Engineer: The target is an ABC-type polar-amino-acid transporter, possibly just one domain of it.

Target sequence: MADNTQSQAAQVTDDNEVVVSIRDLHKTYDGETVILKGIDLDVHRGEVVVVLGPSGSGKSTMLRCVNLLETPTSGQIVFEGQDITAKGVDINAVRQKLGMVFQQFNLFPHLSVKKNVMIAQEKVLKRSPEEAERIAVEELTKVGLAERIDFMPSQLSGGQQQRVAIARALAMNPHVMLFDEATSALDPELVRDVLGVMRDLAREGMTMIVVTHEMGFARDVADRVVFMDGGVIVEQGTPEEVFDHPKSERTKEFLGNIKDV

Starting nanobody, numbered sequentially along the chain: QVQLVETGGGLVQPGGSLKLSCAASGSVINRYTMGWYRQAPGKQRELVATMFIGGATLSEDSVKGRFTISRDNAKNTVYLQMNSLKPEDTAVYYCNADRRYRGYLDYWGQGTQVTVSS

This is the structural model for those sequences.
Amino acid sequence: MADNTQSQAAQVTDDNEVVVSIRDLHKTYDGETVILKGIDLDVHRGEVVVVLGPSGSGKSTMLRCVNLLETPTSGQIVFEGQDITAKGVDINAVRQKLGMVFQQFNLFPHLSVKKNVMIAQEKVLKRSPEEAERIAVEELTKVGLAERIDFMPSQLSGGQQQRVAIARALAMNPHVMLFDEATSALDPELVRDVLGVMRDLAREGMTMIVVTHEMGFARDVADRVVFMDGGVIVEQGTPEEVFDHPKSERTKEFLGNIKDV
Amino acid sequence: QVQLVETGGGLVQPGGSLKLSCAASGSVINRYTMGWYRQAPGKQRELVATMFIGGATLSEDSVKGRFTISRDNAKNTVYLQMNSLKPEDTAVYYCNADRRYRGYLDYWGQGTQVTVSS
Repeated sequence: MADNTQSQAAQVTDDNEVVVSIRDLHKTYDGETVILKGIDLDVHRGEVVVVLGPSGSGKSTMLRCVNLLETPTSGQIVFEGQDITAKGVDINAVRQKLGMVFQQFNLFPHLSVKKNVMIAQEKVLKRSPEEAERIAVEELTKVGLAERIDFMPSQLSGGQQQRVAIARALAMNPHVMLFDEATSALDPELVRDVLGVMRDLAREGMTMIVVTHEMGFARDVADRVVFMDGGVIVEQGTPEEVFDHPKSERTKEFLGNIKDV
Repeated sequence: QVQLVETGGGLVQPGGSLKLSCAASGSVINRYTMGWYRQAPGKQRELVATMFIGGATLSEDSVKGRFTISRDNAKNTVYLQMNSLKPEDTAVYYCNADRRYRGYLDYWGQGTQVTVSS
């Protein structure tokens, strides 16, 4: 008889683990332009958090602070138990575990689709070319681009380029995926496939922080929706609580100014 | 929570075909990356084929063109169609359901024996 306790043991995960902890996070540019005014936020392993808010609310700045692309003015960010805002942190080691996808695709135009997904595996993770290629093919197949692995980025639509960027991030085996307006520059007909990949990641248990305006995506997969305005978190809750029963007038105004998908 | 049961193994002559089934219960399989693995005597378990959540598939080089993974969501079952079988395909075949990004949150069946011999 097969050992069925293996299946039950595989269900035991650290679901209560706080993977990203943000405390009293502030960001001011040049000592004058205040963007973040004290953010407190916990993200748990396997949690999908969607961050909404008007332009200028600070949502992208907050996400970039988590990835250490922006240096907080003050406050603390703890990632997997390590204070990544402390002095002496190996930023490159932290970023290996944080996959980030930007509005801009940032593909190397001189490298094929496959090579774009391989290069950091070889240079950073020191994988052999054979291993890096196998993983690149796997990740590109997963995002629906198996037939395009030898293409150059210029031969791809924006939606396809963004799916390559997702595959590139996934190839590094990240513990958290950060999406910063990943579909905002895409023509509407290209958005569905990118959101489809993001939905698949969420369903596979990826820890995700998603800055987006795609309300349908948030309703479909978010465990929690966070509404930001004026550099603060105004309210948060399940998609139902925030979208259907908003408590703050600022949230109601924001939702009233946009059509839900 | 997911329980997996493989069937369809057996003895087959070289060049023959088999279709393995992996029936799942306790959860729907379209929320998992599904895989077929095999383990020959004295060897490590190795991946054979993968079905990603979105429906894309990937077969490993050693079986590419000969083995095809598929699924039937209505029956909550994953299949491995094995054609042009060779003696080196002899192994116990295991089904796996993996929520890839949750670490250690995967499930295995007990396996089914496939023997390819003259």

Analyst: All structures and changes in binding here are computed predictions, not measurements.

Engineer: The first trial is p.Asp98Arg, in the binder's CDR3. What happens?

Analyst: Predicted affinity increases, and the swap enters the parent sequence. Asp98 only grazes the target's Glu204, Arg98 has no lasting contact, and the binder's Arg100 loses its salt bridge to target Glu138. The contacts don't explain the gain, though removing a negative charge near Glu204 may help.

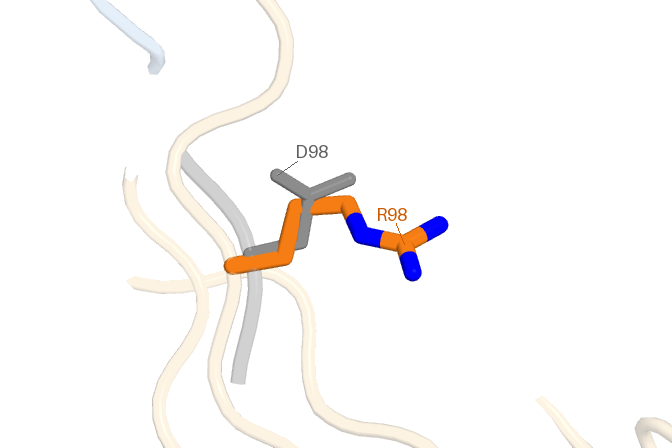
The p.Asp98Arg swap, with no target residue near enough to draw; close-ups show old side chains in gray, new ones in orange and target residues in blue. Here and below, any dashes link polar atoms that lie close in one sampled model; the text follows the consensus of the predictions, so the two can differ.

Engineer: What about p.Arg99Lys/p.Arg100Leu, next along that loop?

Analyst: The pair increases predicted affinity and is carried forward. In a shifted pose, Lys99 keeps the hydrogen bond to the backbone of target Arg203 and adds packing against Glu204. Arg100 had a salt bridge with target Glu139 but sat near the positive Lys142. Leu100 instead rests against Lys142 and Glu204 and hydrogen-bonds to Glu204 through its backbone. Relief of charge repulsion is plausible, but the two swaps aren't separated.

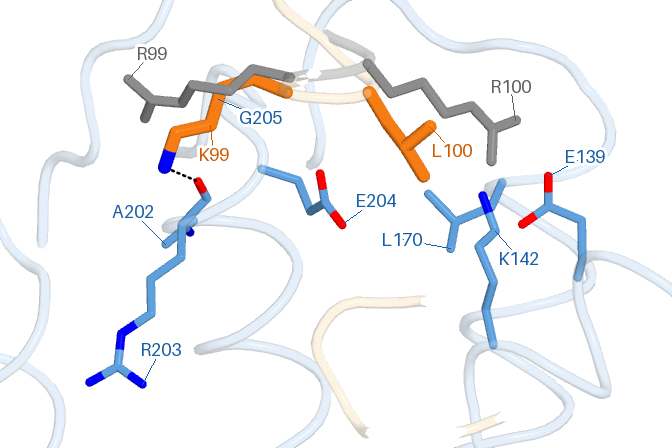
The p.Arg99Lys/p.Arg100Leu swaps with target residues including Glu139, Lys142, Arg203 and Glu204.

Engineer: How does p.Ala56Lys/p.Tyr104Asn fare?

Analyst: Predicted affinity decreases sharply, and no reliable pose emerges. In the parent sequence, Ala56 of CDR2 lies against target Thr141, while Tyr104 of CDR3 brushes Val12 and Asp14 near the target's N-terminus. A long, charged lysine may not fit where a methyl group sits, but either swap could be responsible.

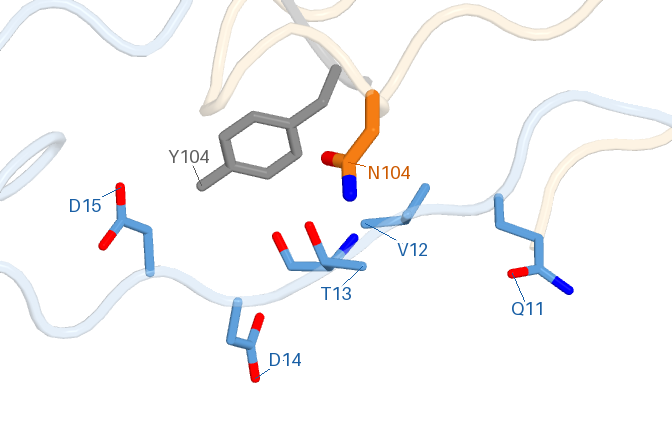
The p.Tyr104Asn swap, laid onto the parent's pose, near target Val12, Asp14 and Asp15.

Engineer: And p.Arg98Asp/p.Tyr104Arg?

Analyst: There is a large decrease in predicted affinity, with no dependable placement of the binder. Both original residues make only glancing contact, Arg98 with target Glu204 and Tyr104 with Val12 and Asp14. Restoring Asp98 undoes the first trial's gain and probably contributes, while the share due to Arg104 is unknown.

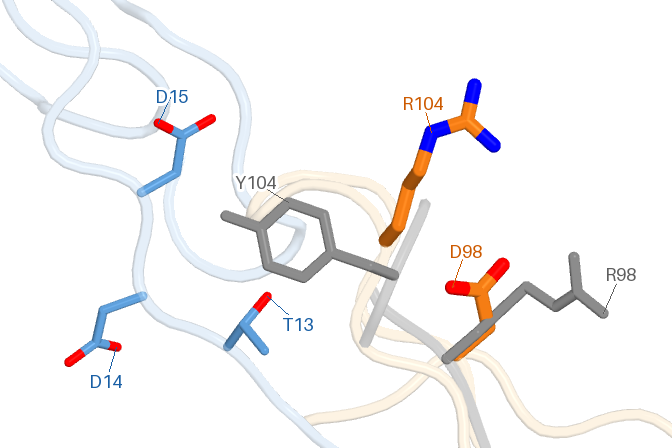
The p.Arg98Asp/p.Tyr104Arg swaps, laid onto the parent's pose, with target Thr13, Asp14 and Asp15.

Engineer: What comes of p.Phe52Leu/p.Leu100Gly/p.Tyr104Phe?

Analyst: Predicted affinity decreases steeply, and the model cannot settle on a complex. Phe52 in CDR2 and Leu100 both normally lean on target Lys142, whose long hydrocarbon stem suits nonpolar neighbors. Shrinking both could strip away that packing, and glycine may loosen CDR3. Position 104 also loses its hydroxyl, so no single swap can be blamed.

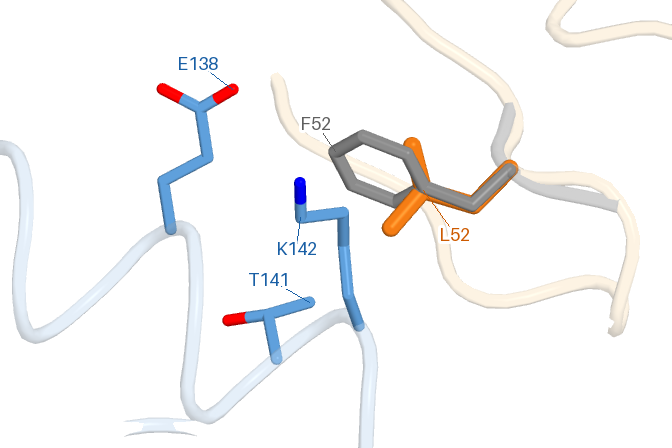
The p.Phe52Leu swap, laid onto the parent's pose, beside target Glu138, Thr141 and Lys142.

Engineer: Next is p.Tyr101Ser/p.Arg102Gly, in the middle of CDR3.

Analyst: That brings a large decrease in predicted affinity. Tyr101 hydrogen-bonds to target Lys142, pairs backbone to backbone with Glu204, and nestles against Leu201, Glu204, Gly205 and Met206. Ser101 merely skims the target's Arg45. Gly102 trades arginine's packing on Gly205 for a backbone hydrogen bond to target His175.

The pose moves, bringing binder Phe52 against Glu138 and Leu100 against Met206. However, binder Ile53 and Lys99 lose their hold on Arg203, and Leu100 leaves Lys142. Losing the aromatic ring is the likeliest cause, although this trial doesn't isolate it.

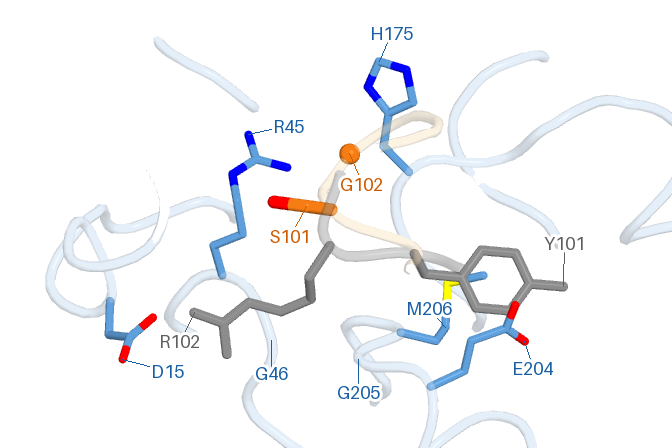
The p.Tyr101Ser/p.Arg102Gly swaps with target residues including Arg45, His175, Glu204, Gly205 and Met206.

Engineer: What does p.Phe52Tyr/p.Ile53Val do in CDR2?

Analyst: Predicted affinity is essentially unchanged, so the parent sequence stays. Tyr52 retains the packing on target Lys142 and adds a hydrogen bond to Glu138. Val53 still touches Glu204 and gains a backbone hydrogen bond to it, but gives up isoleucine's contact with Arg203. These gains and losses may cancel.

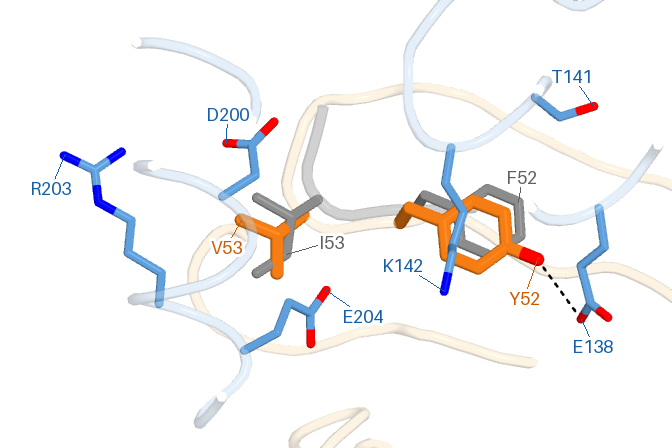
The p.Phe52Tyr/p.Ile53Val swaps with target residues including Glu138, Lys142, Arg203 and Glu204.

Engineer: How about p.Lys99Ala/p.Tyr104Asp?

Analyst: Predicted affinity decreases markedly. Ala99 lacks lysine's hydrogen bond to the target's Arg203 backbone and hardly reaches Glu204. Asp104 remains peripheral, skimming target Ala10 and Val12. As the pose shifts, binder Ile53 leaves Arg203, and Leu100 loses both its Lys142 packing and its backbone pairing with Glu204. This suggests that Lys99 helps seat the loop, though Asp104 may also cost something.

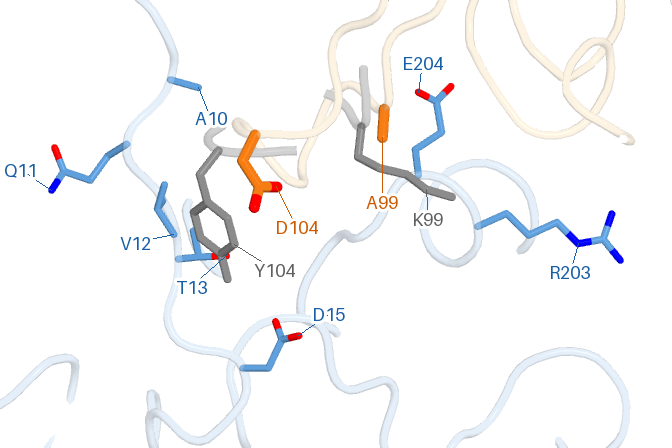
The p.Lys99Ala/p.Tyr104Asp swaps with target residues including Ala10, Val12, Arg203 and Glu204.

Engineer: And three CDR3 swaps together, p.Leu100Pro/p.Tyr104Gly/p.Asp106Asn?

Analyst: Predicted affinity holds about level, and none is kept. Pro100 still packs against target Glu204 but loses the Lys142 contact and the backbone hydrogen bonds, as proline has no amide hydrogen to donate. Gly104 and Asn106 just brush the target's Gln11 and Gln8. The shifted pose puts binder Phe52 against Glu138, which may compensate. In this combination, neither Leu100 nor Tyr104 is indispensable.

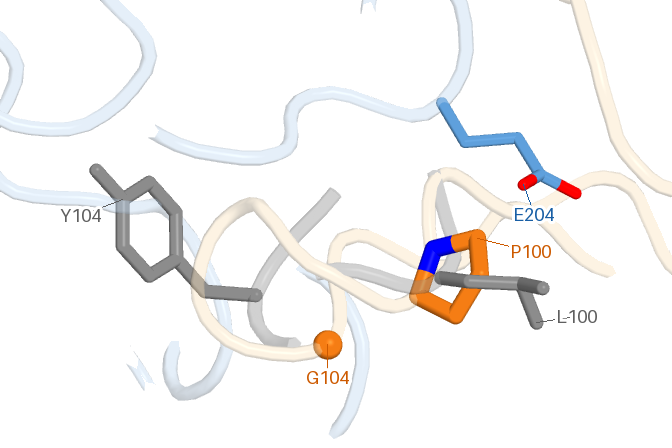
The p.Leu100Pro/p.Tyr104Gly swaps with target Glu204, the old binder laid onto the new pose.

Engineer: What happens with p.Tyr101Asp alone?

Analyst: A large decrease in predicted affinity follows, with no trustworthy pose. This single swap does show how much position 101 matters. Aspartate probably cannot replace the ring's packing against target Leu201, Gly205 and Met206, and it would put a negative charge beside Glu204. Any attraction to Lys142 appears insufficient.

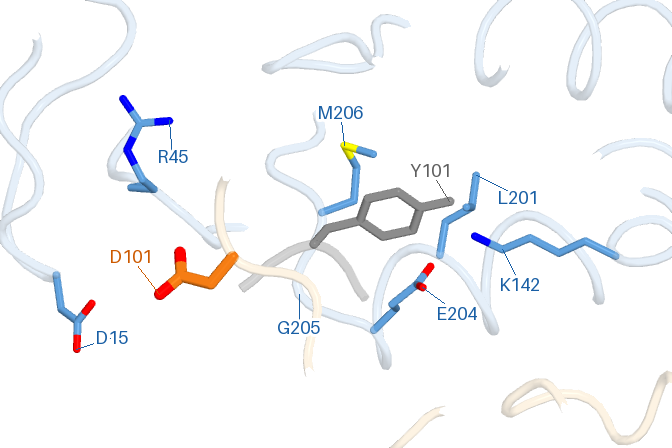
The p.Tyr101Asp swap among target residues including Lys142, Leu201, Glu204, Gly205 and Met206.

Engineer: Then p.Gly103Pro/p.Tyr104Glu?

Analyst: Predicted affinity increases, and both swaps join the parent sequence. Position 103 has no steady target contact before or after. With the pose shifted, Glu104 packs against target Ala10, where tyrosine only grazed Val12 and Asp14, but it also approaches the like-charged Asp15. These contacts explain little. Proline may stiffen CDR3 in a useful shape, but that is an inference from a paired change.

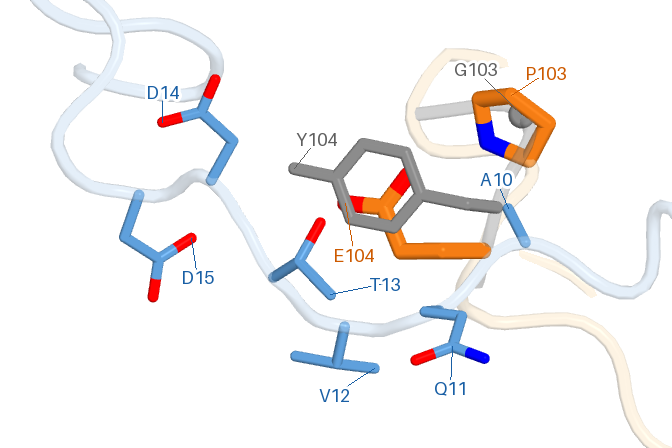
The p.Gly103Pro/p.Tyr104Glu swaps beside the target stretch from Ala10 to Asp15.

Engineer: Back in CDR2, what does p.Gly54Tyr give?

Analyst: It decreases predicted affinity substantially. Gly54 scarcely meets target Asp200, whereas Tyr54 packs against it, and the pose moves so that binder Leu58 touches Thr141. The added contacts don't account for the loss. The ring may push the binder out of position, or the turn may need glycine's backbone freedom.

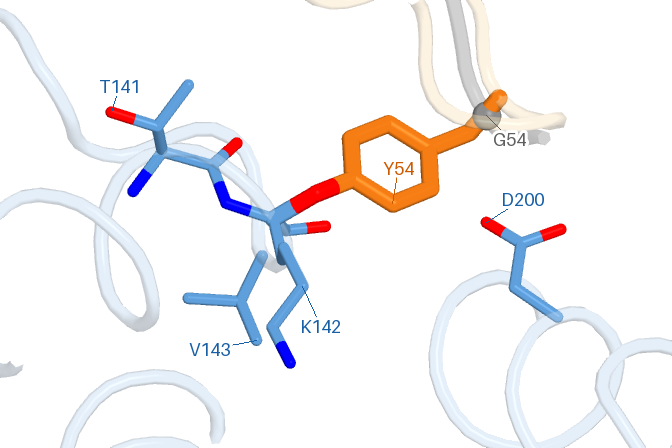
The p.Gly54Tyr swap near target Thr141, Lys142, Val143 and Asp200.

Engineer: What about p.Tyr101Asn/p.Leu105Pro?

Analyst: Predicted affinity decreases heavily, leaving no credible pose. Asparagine can form hydrogen bonds but lacks tyrosine's reach and broad face for the site between target Lys142 and Met206. That fits the results with serine and aspartate there. Leu105 has no stable target contact in the parent sequence, though proline could also distort the loop.

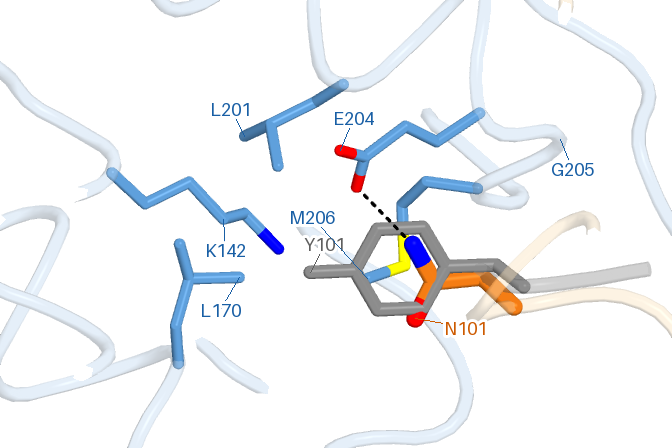
The p.Tyr101Asn swap among target residues including Lys142, Leu170, Leu201, Glu204 and Met206.

Engineer: How does p.Thr33Glu/p.Leu58Phe turn out?

Analyst: The decrease in predicted affinity is large, and the binder's position becomes uncertain. Thr33 in CDR1 hydrogen-bonds to target Glu204, so a glutamate there would probably face a repelling charge. Leu58 in CDR2 rests on target Glu138, where phenylalanine may be too bulky. Either or both could matter.

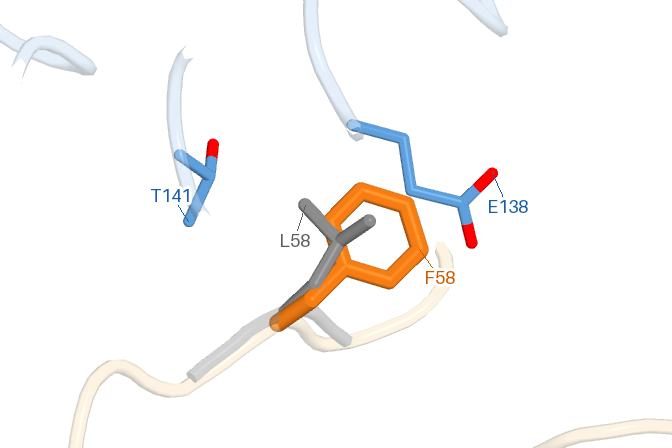
The p.Leu58Phe swap beside target Glu138 and Thr141.

Engineer: And p.Lys99Arg, restoring the starting residue?

Analyst: Predicted affinity decreases, so Lys99 stays. Arg99 still packs against target Glu204 but loses the hydrogen bond to the Arg203 backbone. The pose shifts, and binder Glu104 moves away from target Asp15. Arginine did make that hydrogen bond in the starting design, so lysine's advantage may depend on the surrounding loop. Positive charge alone doesn't seem to be enough.

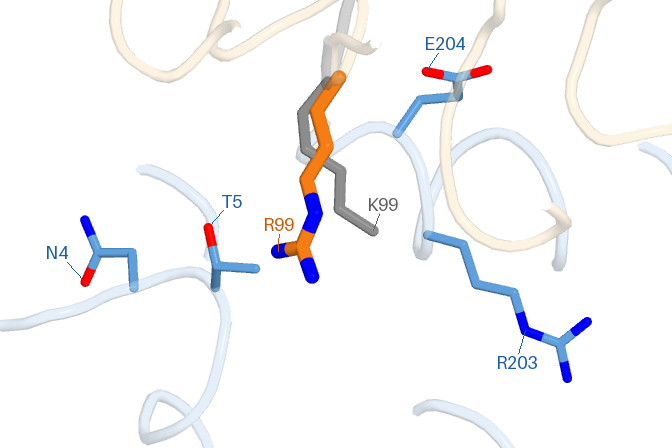
The p.Lys99Arg swap with target Asn4, Thr5, Arg203 and Glu204.

Engineer: What does p.Phe52Tyr/p.Ile53Gly/p.Asp106Asn do?

Analyst: This combination increases predicted affinity and becomes the parent sequence. Tyr52 again hydrogen-bonds to target Glu138 while lying against Lys142. Gly53 exchanges isoleucine's packing on Arg203 and Glu204 for a backbone hydrogen bond to Glu204. Position 106 has no steady contact either way.

In the shifted pose, binder Thr33 adds a backbone hydrogen bond to Glu204, and binder Arg31 packs against Arg203 despite their like charges. Glycine may let the loops settle closer. However, Tyr52 and Asn106 each appeared in neutral combinations on an earlier parent, and none of the three is tested alone.

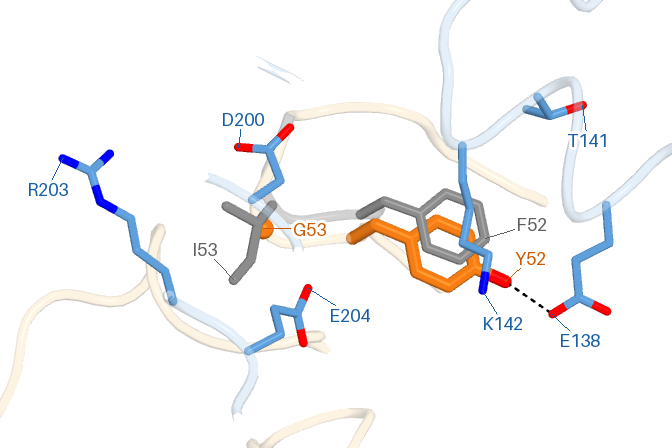
The p.Phe52Tyr/p.Ile53Gly swaps with target residues including Glu138, Lys142, Arg203 and Glu204.

Engineer: Which design is best overall?

Analyst: That last one, with a confidently modelled interface and a large increase in predicted affinity over the start. It carries p.Phe52Tyr/p.Ile53Gly/p.Asp98Arg/p.Arg99Lys/p.Arg100Leu/p.Gly103Pro/p.Tyr104Glu/p.Asp106Asn.

Final sequence: QVQLVETGGGLVQPGGSLKLSCAASGSVINRYTMGWYRQAPGKQRELVATMYGGGATLSEDSVKGRFTISRDNAKNTVYLQMNSLKPEDTAVYYCNARKLYRPELNYWGQGTQVTVSS

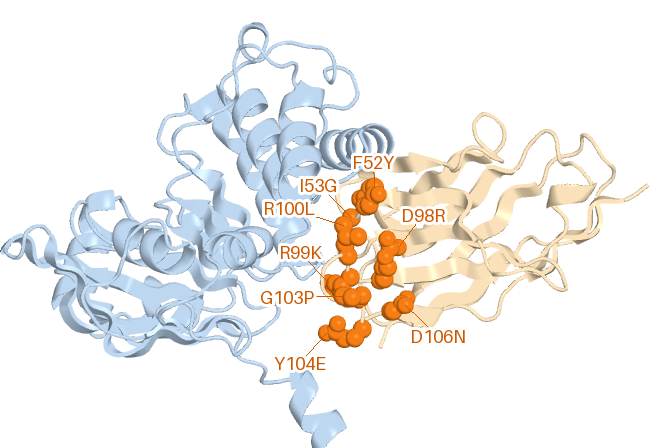
The final complex, with the target in pale blue, the binder in pale orange and side chains that differ from the start as orange spheres.

Engineer: So what does this target want from a binder?

Analyst: The predictions favor a binder that engages two helical patches on the target, Glu138 to Lys142 and Asp200 to Glu204, plus the loop residues Gly205 and Met206. Target Glu204 is the hub, hydrogen-bonding with binder Thr33 and the backbones of Gly53, Leu100 and Tyr101.

On the binder, the clearest preference is for tyrosine at 101, whose ring lies against target Leu170, Leu201 and Met206 and whose hydroxyl can reach Lys142. Lysine is favored at 99, for the Arg203 backbone, as are glycine at 54 and arginine over aspartate at 98. Evidence from combined swaps supports an aromatic residue at 52 and a nonpolar one at 100 beside Lys142, along with Gly53 and the Pro103 and Glu104 pair.

The predictions argue against small polar residues at 101, bulk at 54 and, less certainly, a shortened side chain at 99, an acid at 33 or larger residues at 56 and 58. Extra contacts alone don't reliably raise predicted affinity, and the better designs all preserve the fit around the target's Glu204.